Q: How does a binder grip a site where acidic loops and an arginine lie beside aromatic and aliphatic side chains? The charged groups need polar partners to make up for lost water, while the nonpolar surfaces need a close fit. The target is a nuclear transport factor 2 family protein from Actinomycetes, and the binder is a nanobody.

Target sequence: MTTTTAIDPTALVTAIQNRDSSALAASYAPDAVISIVDHDHPPASPQVLSGRAEIEAYYRDVCGRNLDHAVPTIVSTDTVLAFEQNCRYPDGVTVTCVTVASVFDGLITRQTIVQAWD

Starting nanobody: QVQLVESGGGLVQPRGSLRLSCAASGFSVRYSRMSWYRQAPGKEREMVSTIFGSRGRTNYSDSVKGRFTISRDNAKNTVYLHMNSLKPEDTAVYYCNAESPIGSPWGQGTQVTVSS

The two are predicted to dock like this:
Amino acid sequence: MTTTTAIDPTALVTAIQNRDSSALAASYAPDAVISIVDHDHPPASPQVLSGRAEIEAYYRDVCGRNLDHAVPTIVSTDTVLAFEQNCRYPDGVTVTCVTVASVFDGLITRQTIVQAWD
Amino acid sequence: QVQLVESGGGLVQPRGSLRLSCAASGFSVRYSRMSWYRQAPGKEREMVSTIFGSRGRTNYSDSVKGRFTISRDNAKNTVYLHMNSLKPEDTAVYYCNAESPIGSPWGQGTQVTVSS
């Protein structure tokens, strides 16, 4: 019987809420790919982050912003990670993110993020 | 490549008016948090005004409320700061900032000087 490791959902939520970009980046495989769909990047032309370095830079920017993050829903198995993330600026304007990701050996390998900006 | 370019700064008399422009490229101002900041000599950079959201919600610092108006032209992908009733205390370098889905660029700054 082969077992694989799931991402610890408590640790992930803590990293998100603490804006810990190093901990977030460490959750990704070295060759992981994130595809981001938003108003400027439709499904046919998403923003693509390839590899841990680009993913680290992305999280460094986001975690540096003055906004609060909440994760009201998260599901983590040894092969799939899915969660909703709500980000609130001090003036009350929000961003909703929905993520579905593939997991292998405890690391994210591929991820799609859909973002809606207020 | 995301970029912000400010323009419209200059020397103005007290009680005068000035319009600053911030032209964005590489992302849509409509779907970004767009802000004006300013930094006077020897002071920390401070928020002046923000426009954000589909309806263009605005916020102003107390020091400029009622005198300054932020607006945006989505077709030109440009944000404006209309500054009225200018005071010597408004003298500063004014910066445009975006927090967008793909990055958080700053412009180079434009100098506003209100003569005493």

A: The structures and outcomes that follow all come from computation, with none measured by experiment. Numbering runs sequentially along each chain, without an antibody scheme. Each trial is compared with the current lead, initially the starting nanobody.

Q: What does R57S+I102Y+G103Q do? The binder's Arg57, in CDR2, grazes the target's Gly92 and Val93. In CDR3, Ile102 packs against the target's His41 and Gln47, and Gly103 lies at the edge of Asp61 and Arg65.

A: The combination is predicted to impair binding severely. No reliable pose emerges. The larger CDR3 side chains may crowd the interface, but no single substitution can be blamed.

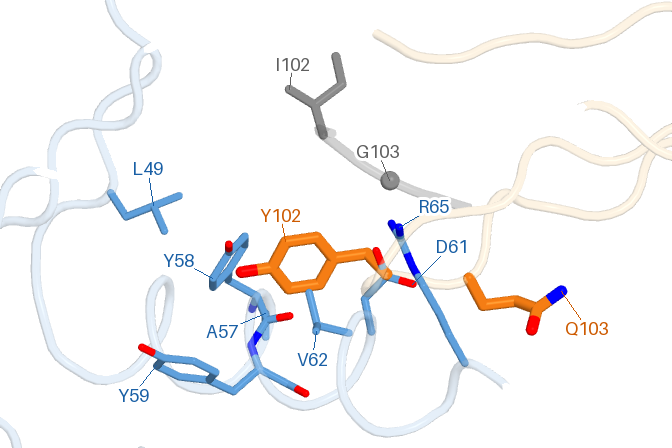
I102Y and G103Q overlaid on the earlier pose near the target's Tyr58, Asp61 and Arg65, with old side chains gray, new ones orange and target residues blue. Throughout, dashed lines are the polar contacts of just the one model drawn; the text follows the consensus of the predictions, so the two can differ.

Q: And P101T? Pro101 of CDR3 rests against the target's Asp38 and Trp117.

A: This is expected to hurt greatly, and the binder's placement becomes uncertain. Proline restrains the backbone and offers a compact nonpolar ring to tryptophan, and threonine probably replaces neither feature.

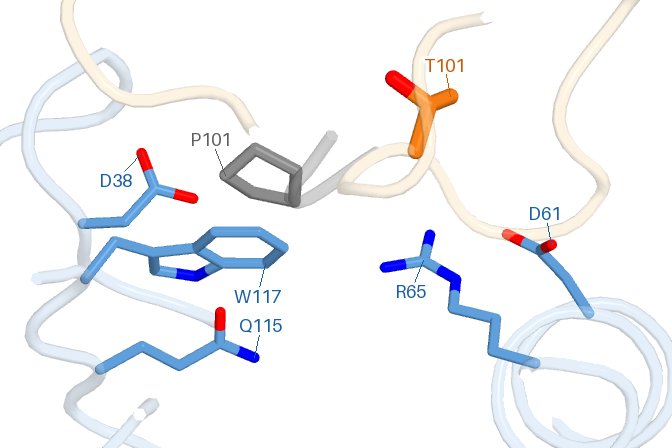
P101T overlaid on the earlier pose, with the target's Asp38 and Trp117.

Q: What about R33Y+S100G+P101I? Arg33 of CDR1 packs on the target's Tyr89 and forms a salt bridge with Asp91. The binder's Ser100 hydrogen-bonds through its backbone to Arg65, and Pro101 meets Asp38 and Trp117.

A: The variant underperforms badly in silico, with no dependable pose. Tyrosine cannot form the salt bridge, and gaining glycine while losing proline may loosen CDR3, though these effects cannot be separated.

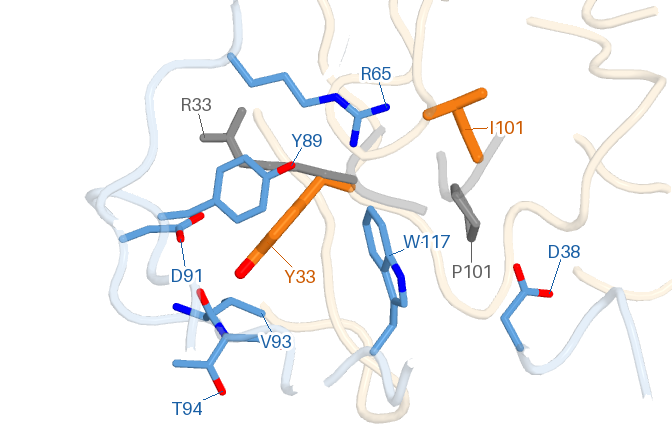
P101I and R33Y overlaid on the earlier pose, with the target's Asp38, Tyr89, Asp91 and Trp117.

Q: How does S54T fare? Ser54 of CDR2 makes a backbone-to-backbone hydrogen bond with the target's Asp118.

A: It is computed to be unfavorable, and the complex is not confidently placed. Branching next to the backbone might disturb the loop shape that this bond requires.

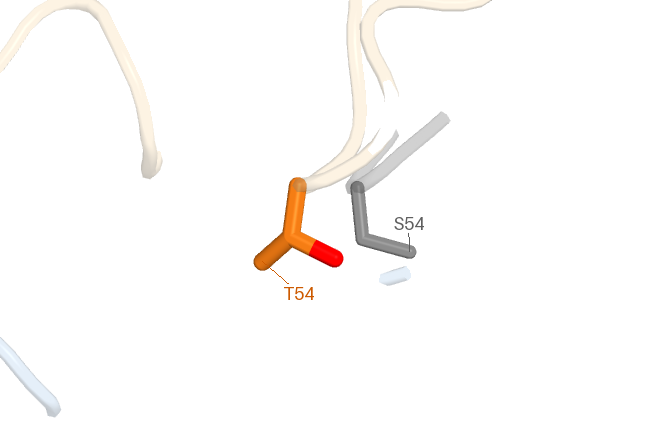
S54T, with no target residue near enough to be drawn.

Q: What happens with Y31Q? Tyr31 of CDR1 packs against the target's His39.

A: Glutamine is predicted to diminish binding. There is no trustworthy pose to inspect, but a flexible amide plausibly covers histidine less well than a ring does.

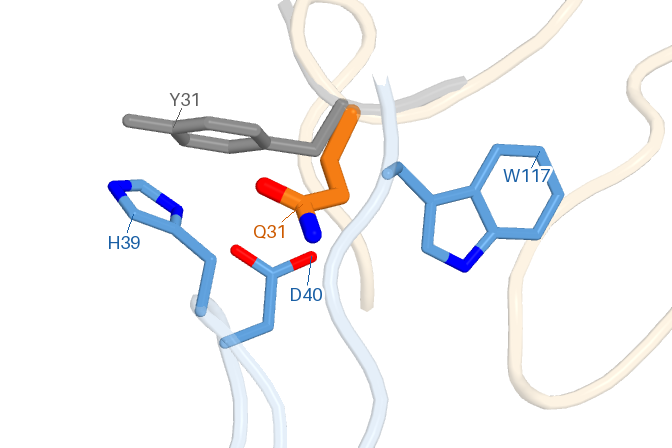
Y31Q with the target's His39, Asp40 and Trp117.

Q: And E99R? Glu99 of CDR3 lies against the target's Arg65 and Tyr89, and hydrogen-bonds to the tyrosine.

A: The charge reversal is expected to hurt considerably. No convincing pose remains, perhaps because a positive side chain faces Arg65 and cannot accept a hydrogen bond as glutamate can.

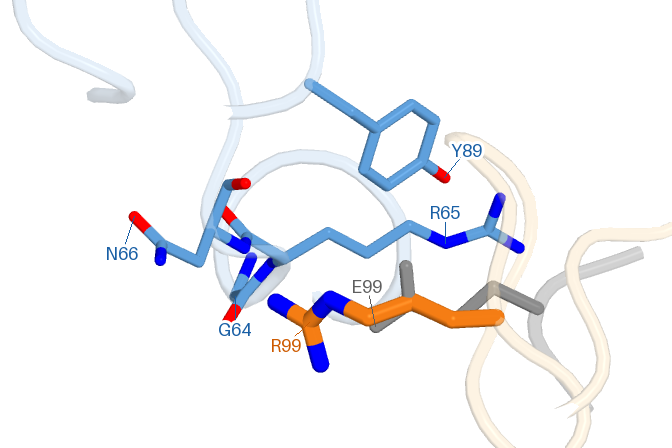
E99R overlaid on the earlier pose, with the target's Arg65 and Tyr89.

Q: What does Y31H do to the packing between the binder's Tyr31 and the target's His39?

A: Predicted binding is essentially unchanged, and tyrosine stays. His31 also packs on His39. Taken with the glutamine result, this suggests that a ring matters more here than tyrosine's hydroxyl.

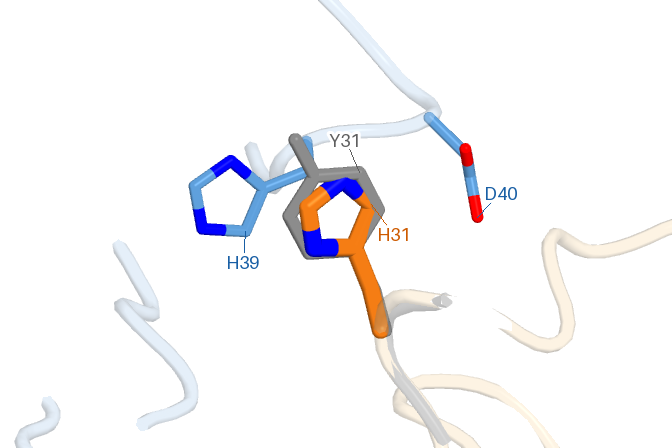
Y31H with the target's His39 and Asp40.

Q: How about P101F, at the proline that touches the target's Asp38 and Trp117?

A: Phenylalanine is computed to be strongly unfavorable and yields no reliable pose. Nonpolar character alone seems insufficient, so proline's small size or backbone restraint is probably what counts.

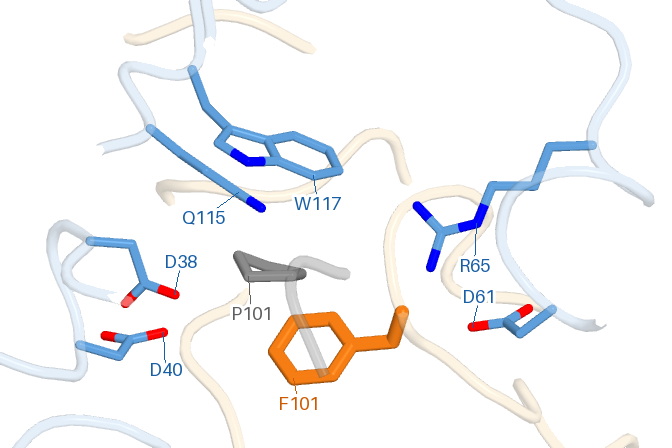
P101F overlaid on the earlier pose, with the target's Asp38, Gln115 and Trp117.

Q: What about F52M? Phe52 of CDR2 sits against the target's Tyr89, Val93 and Trp117.

A: Methionine is predicted to improve binding, and this variant becomes the current lead. Met52 keeps the same partners, and the binder's Arg57 now packs on Asp91. A flexible nonpolar chain may fit this hydrophobic patch more closely than a rigid ring.

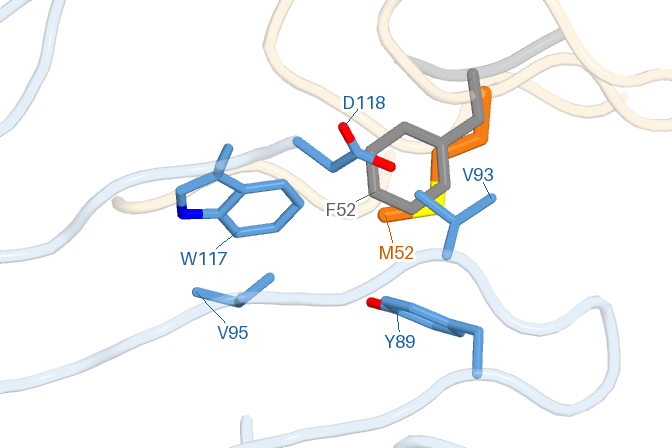
F52M with the target's Tyr89, Val93 and Trp117.

Q: What comes of S28T+Y31P+S54R? In the current lead, Ser28 of CDR1 hydrogen-bonds to the target's Asp40 through both backbone and side chain. Tyr31 packs on His39 and Trp117, while Ser54 only brushes Asp118.

A: The combination outperforms the current lead in silico, and all three substitutions are carried forward. Thr28 keeps the hydrogen bonds and adds packing on Asp40, while Pro31 retains tyrosine's partners. Arg54 packs on Asp118 and bonds to it backbone to backbone. Elsewhere in the binder, Pro101 gains contact with His39, and Arg30 loses a hydrogen bond to the backbone of Asp118.

A stiffer CDR1 and a positive charge near an acidic residue could both contribute, but neither is tested alone.

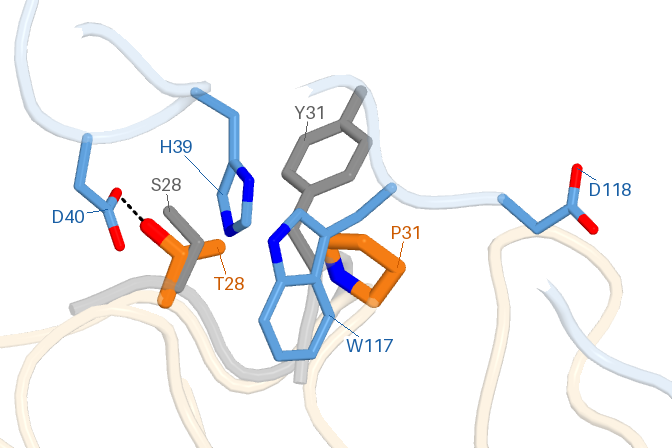
Y31P and S28T with the target's His39, Asp40, Trp117 and Asp118.

Q: How does P101T fare in this setting, where the binder's Pro101 touches the target's His39 as well as Asp38 and Trp117?

A: Again it is predicted to impair binding sharply, leaving the pose unresolved. The apparent need for proline persists despite the changes in the other loops.

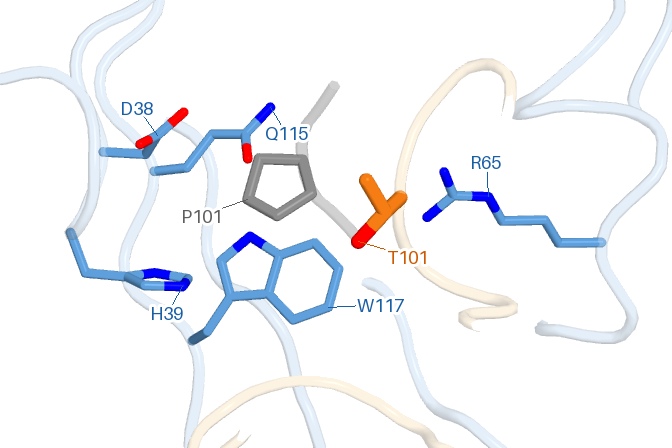
P101T overlaid on the earlier pose, with the target's Asp38, His39 and Trp117.

Q: And R57T? The binder's Arg57 now hydrogen-bonds to the backbone of the target's Asp91 and packs on Asp91 and Val93.

A: The computed effect is about neutral, so arginine stays. Thr57 keeps only the Val93 packing, which suggests that the Asp91 contacts from this position add little.

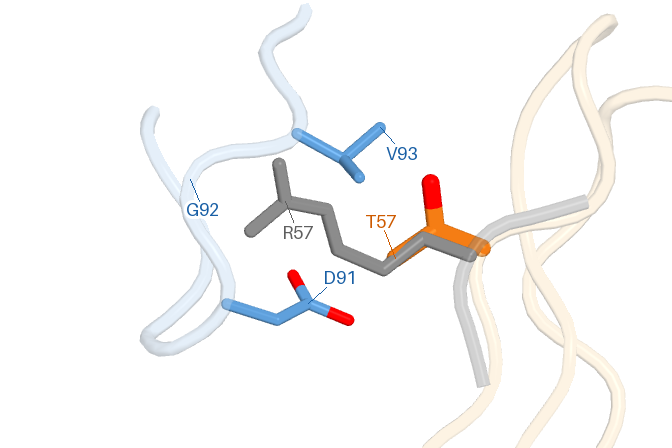
R57T with the target's Asp91, Gly92 and Val93.

Q: What does S32I do? Ser32 of CDR1 makes only glancing contact with the target's His39 and Trp117.

A: Isoleucine is expected to hurt. It does pack on Trp117, so the contacts do not explain the result. Its bulk may strain the surrounding loop.

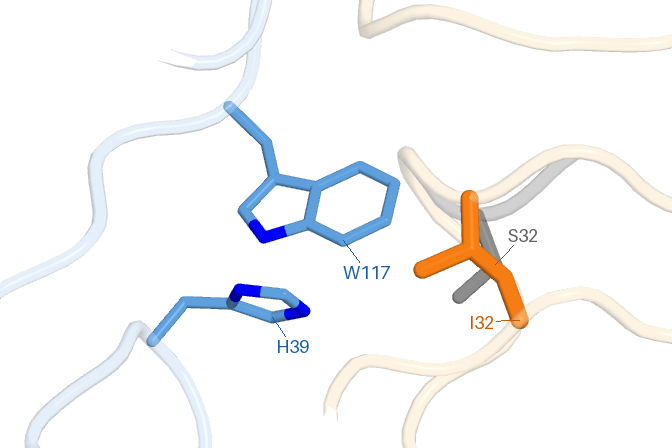
S32I with the target's His39 and Trp117.

Q: What about F27H? Phe27 of CDR1 scarcely reaches the target's Asp40.

A: It is predicted to diminish binding greatly. His27 is just as peripheral, but the binder's Pro31 loses its packing on Trp117, and Pro101 loses His39. Phenylalanine probably supports CDR1 from within, positioning other residues for contact.

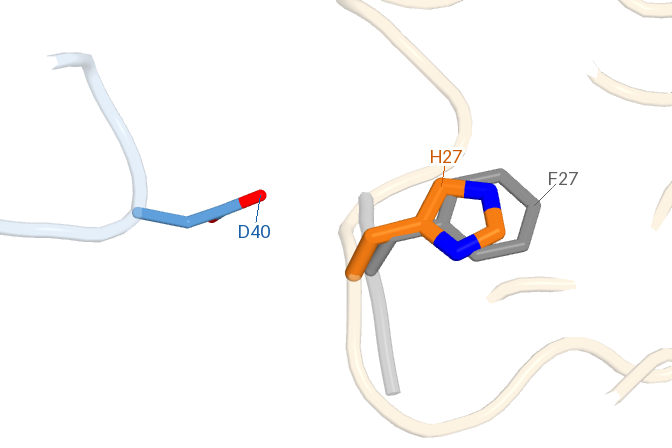
F27H with the target's Asp40.

Q: How does E99D compare? The binder's Glu99 packs on the target's Arg65 and hydrogen-bonds to Tyr89.

A: Aspartate underperforms by a wide margin in silico. It touches Tyr89 but loses both the hydrogen bond and the Arg65 packing. The charge is the same, so the extra reach of glutamate appears important.

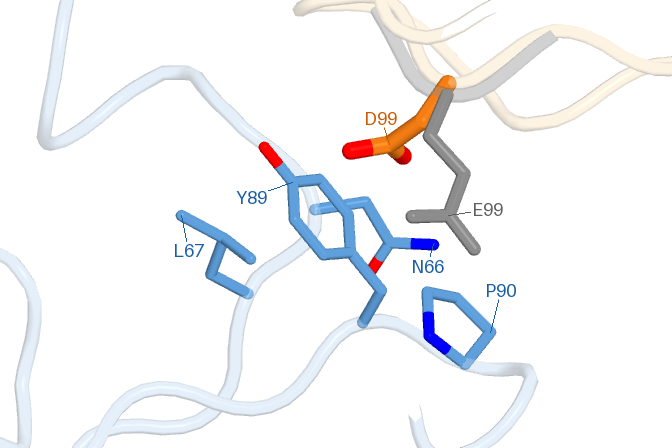
E99D, with the old binder overlaid on the new pose, near the target's Asn66, Tyr89 and Pro90.

Q: And G53R+E99D+S100W? Gly53 of CDR2 skims the target's Val93 and Asp118. Glu99 engages Arg65 and Tyr89, and the backbone of Ser100 bonds to Arg65.

A: Together they are computed to be highly unfavorable, with no credible pose. E99D alone could account for this, so little can be concluded about the two bulky replacements.

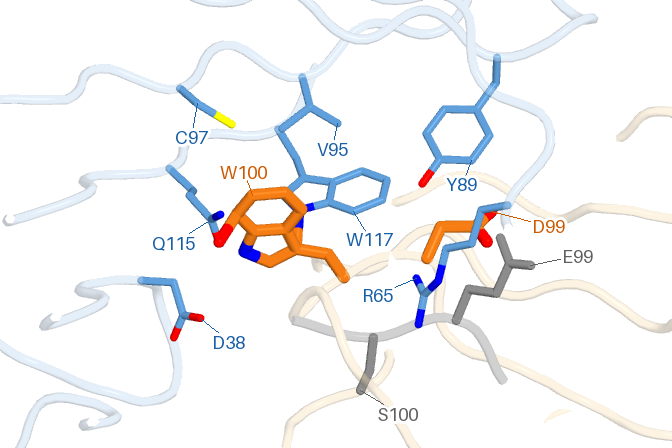
E99D and S100W with the target's Asp38, Arg65, Tyr89 and Trp117.

Q: What happens with I102T? The binder's Ile102 packs against the target's His41 and Gln47.

A: Threonine is predicted to boost binding and joins the current lead. Thr102 hardly contacts either residue, while the binder's Arg54 gains a hydrogen bond to the backbone of Trp117. A smaller, more polar side chain may suit these polar neighbors and let the binder settle differently, though the local contacts do not establish that.

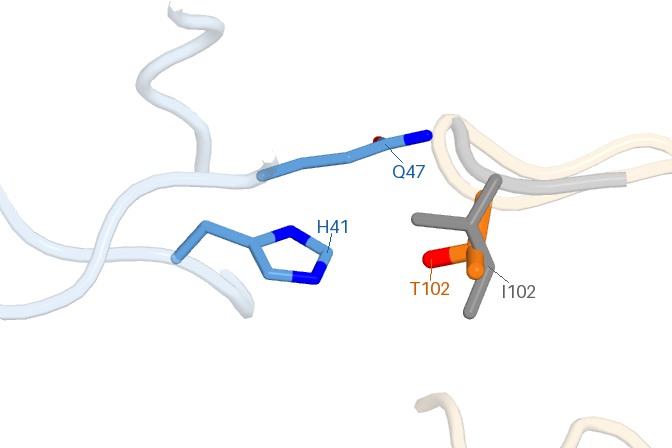
I102T with the target's His41 and Gln47.

Q: What about R57H? The binder's Arg57 packs on the target's Asp91 and Val93 and bonds to the Asp91 backbone.

A: It makes no appreciable difference in silico, and arginine is retained. His57 keeps the packing without the hydrogen bond, and the binder's Ser104 gains a backbone bond to Asp61. As with threonine, the position appears tolerant.

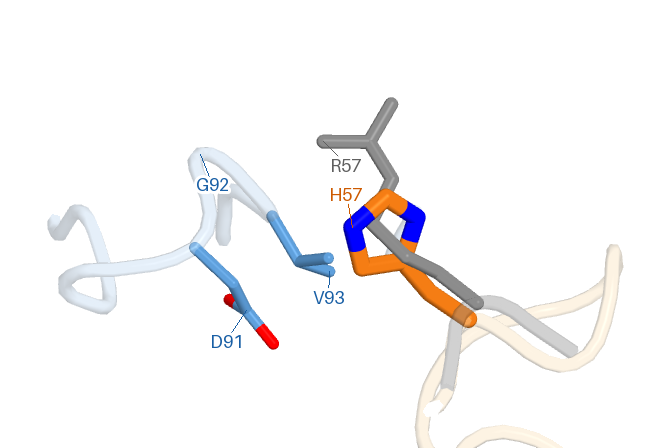
R57H with the target's Asp91, Gly92 and Val93.

Q: Which design is best overall?

A: The one carrying S28T+Y31P+F52M+S54R+I102T. It greatly outperforms the starting nanobody in silico, and its interface is predicted with confidence.

Final nanobody: QVQLVESGGGLVQPRGSLRLSCAASGFTVRPSRMSWYRQAPGKEREMVSTIMGRRGRTNYSDSVKGRFTISRDNAKNTVYLHMNSLKPEDTAVYYCNAESPTGSPWGQGTQVTVSS

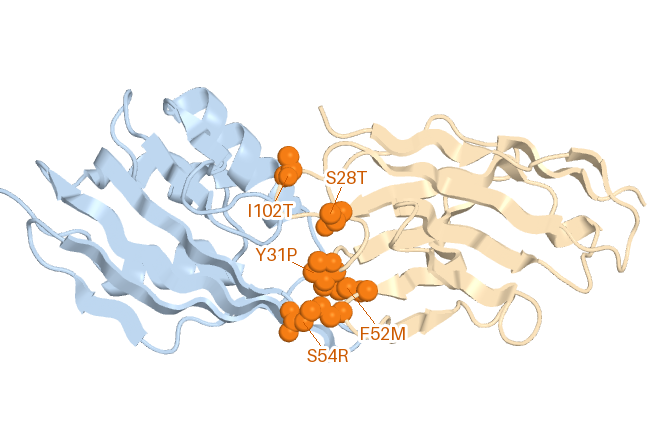
The final complex, with the target pale blue, the binder pale orange and side chains that differ from the start as orange spheres.

Q: What does this target want from a binder?

A: The predictions favor fitted nonpolar contact around the target's Trp117. The binder supplies proline at 101, methionine at 52, which also covers Tyr89 and Val93, and a ring at 31, which also meets His39.

Around that patch they favor well-placed polar groups. The binder's Glu99 reaches Arg65 and Tyr89, and a small polar threonine at 102 suits His41 and Gln47. The modelled interface also pairs the binder's Thr28 with Asp40, Arg33 with Asp91, Arg54 with Asp118, Ser100 with Arg65, and Ser104 with Asp61 and Arg65, although their individual contributions are not isolated. Position 57 accepts arginine, threonine or histidine.

In the binder, the predictions argue against replacing Pro101, shortening Glu99 or reversing its charge, and placing glutamine at 31, isoleucine at 32 or threonine at 54. They also favor keeping Phe27, which seems to support the interface while making almost no contact itself.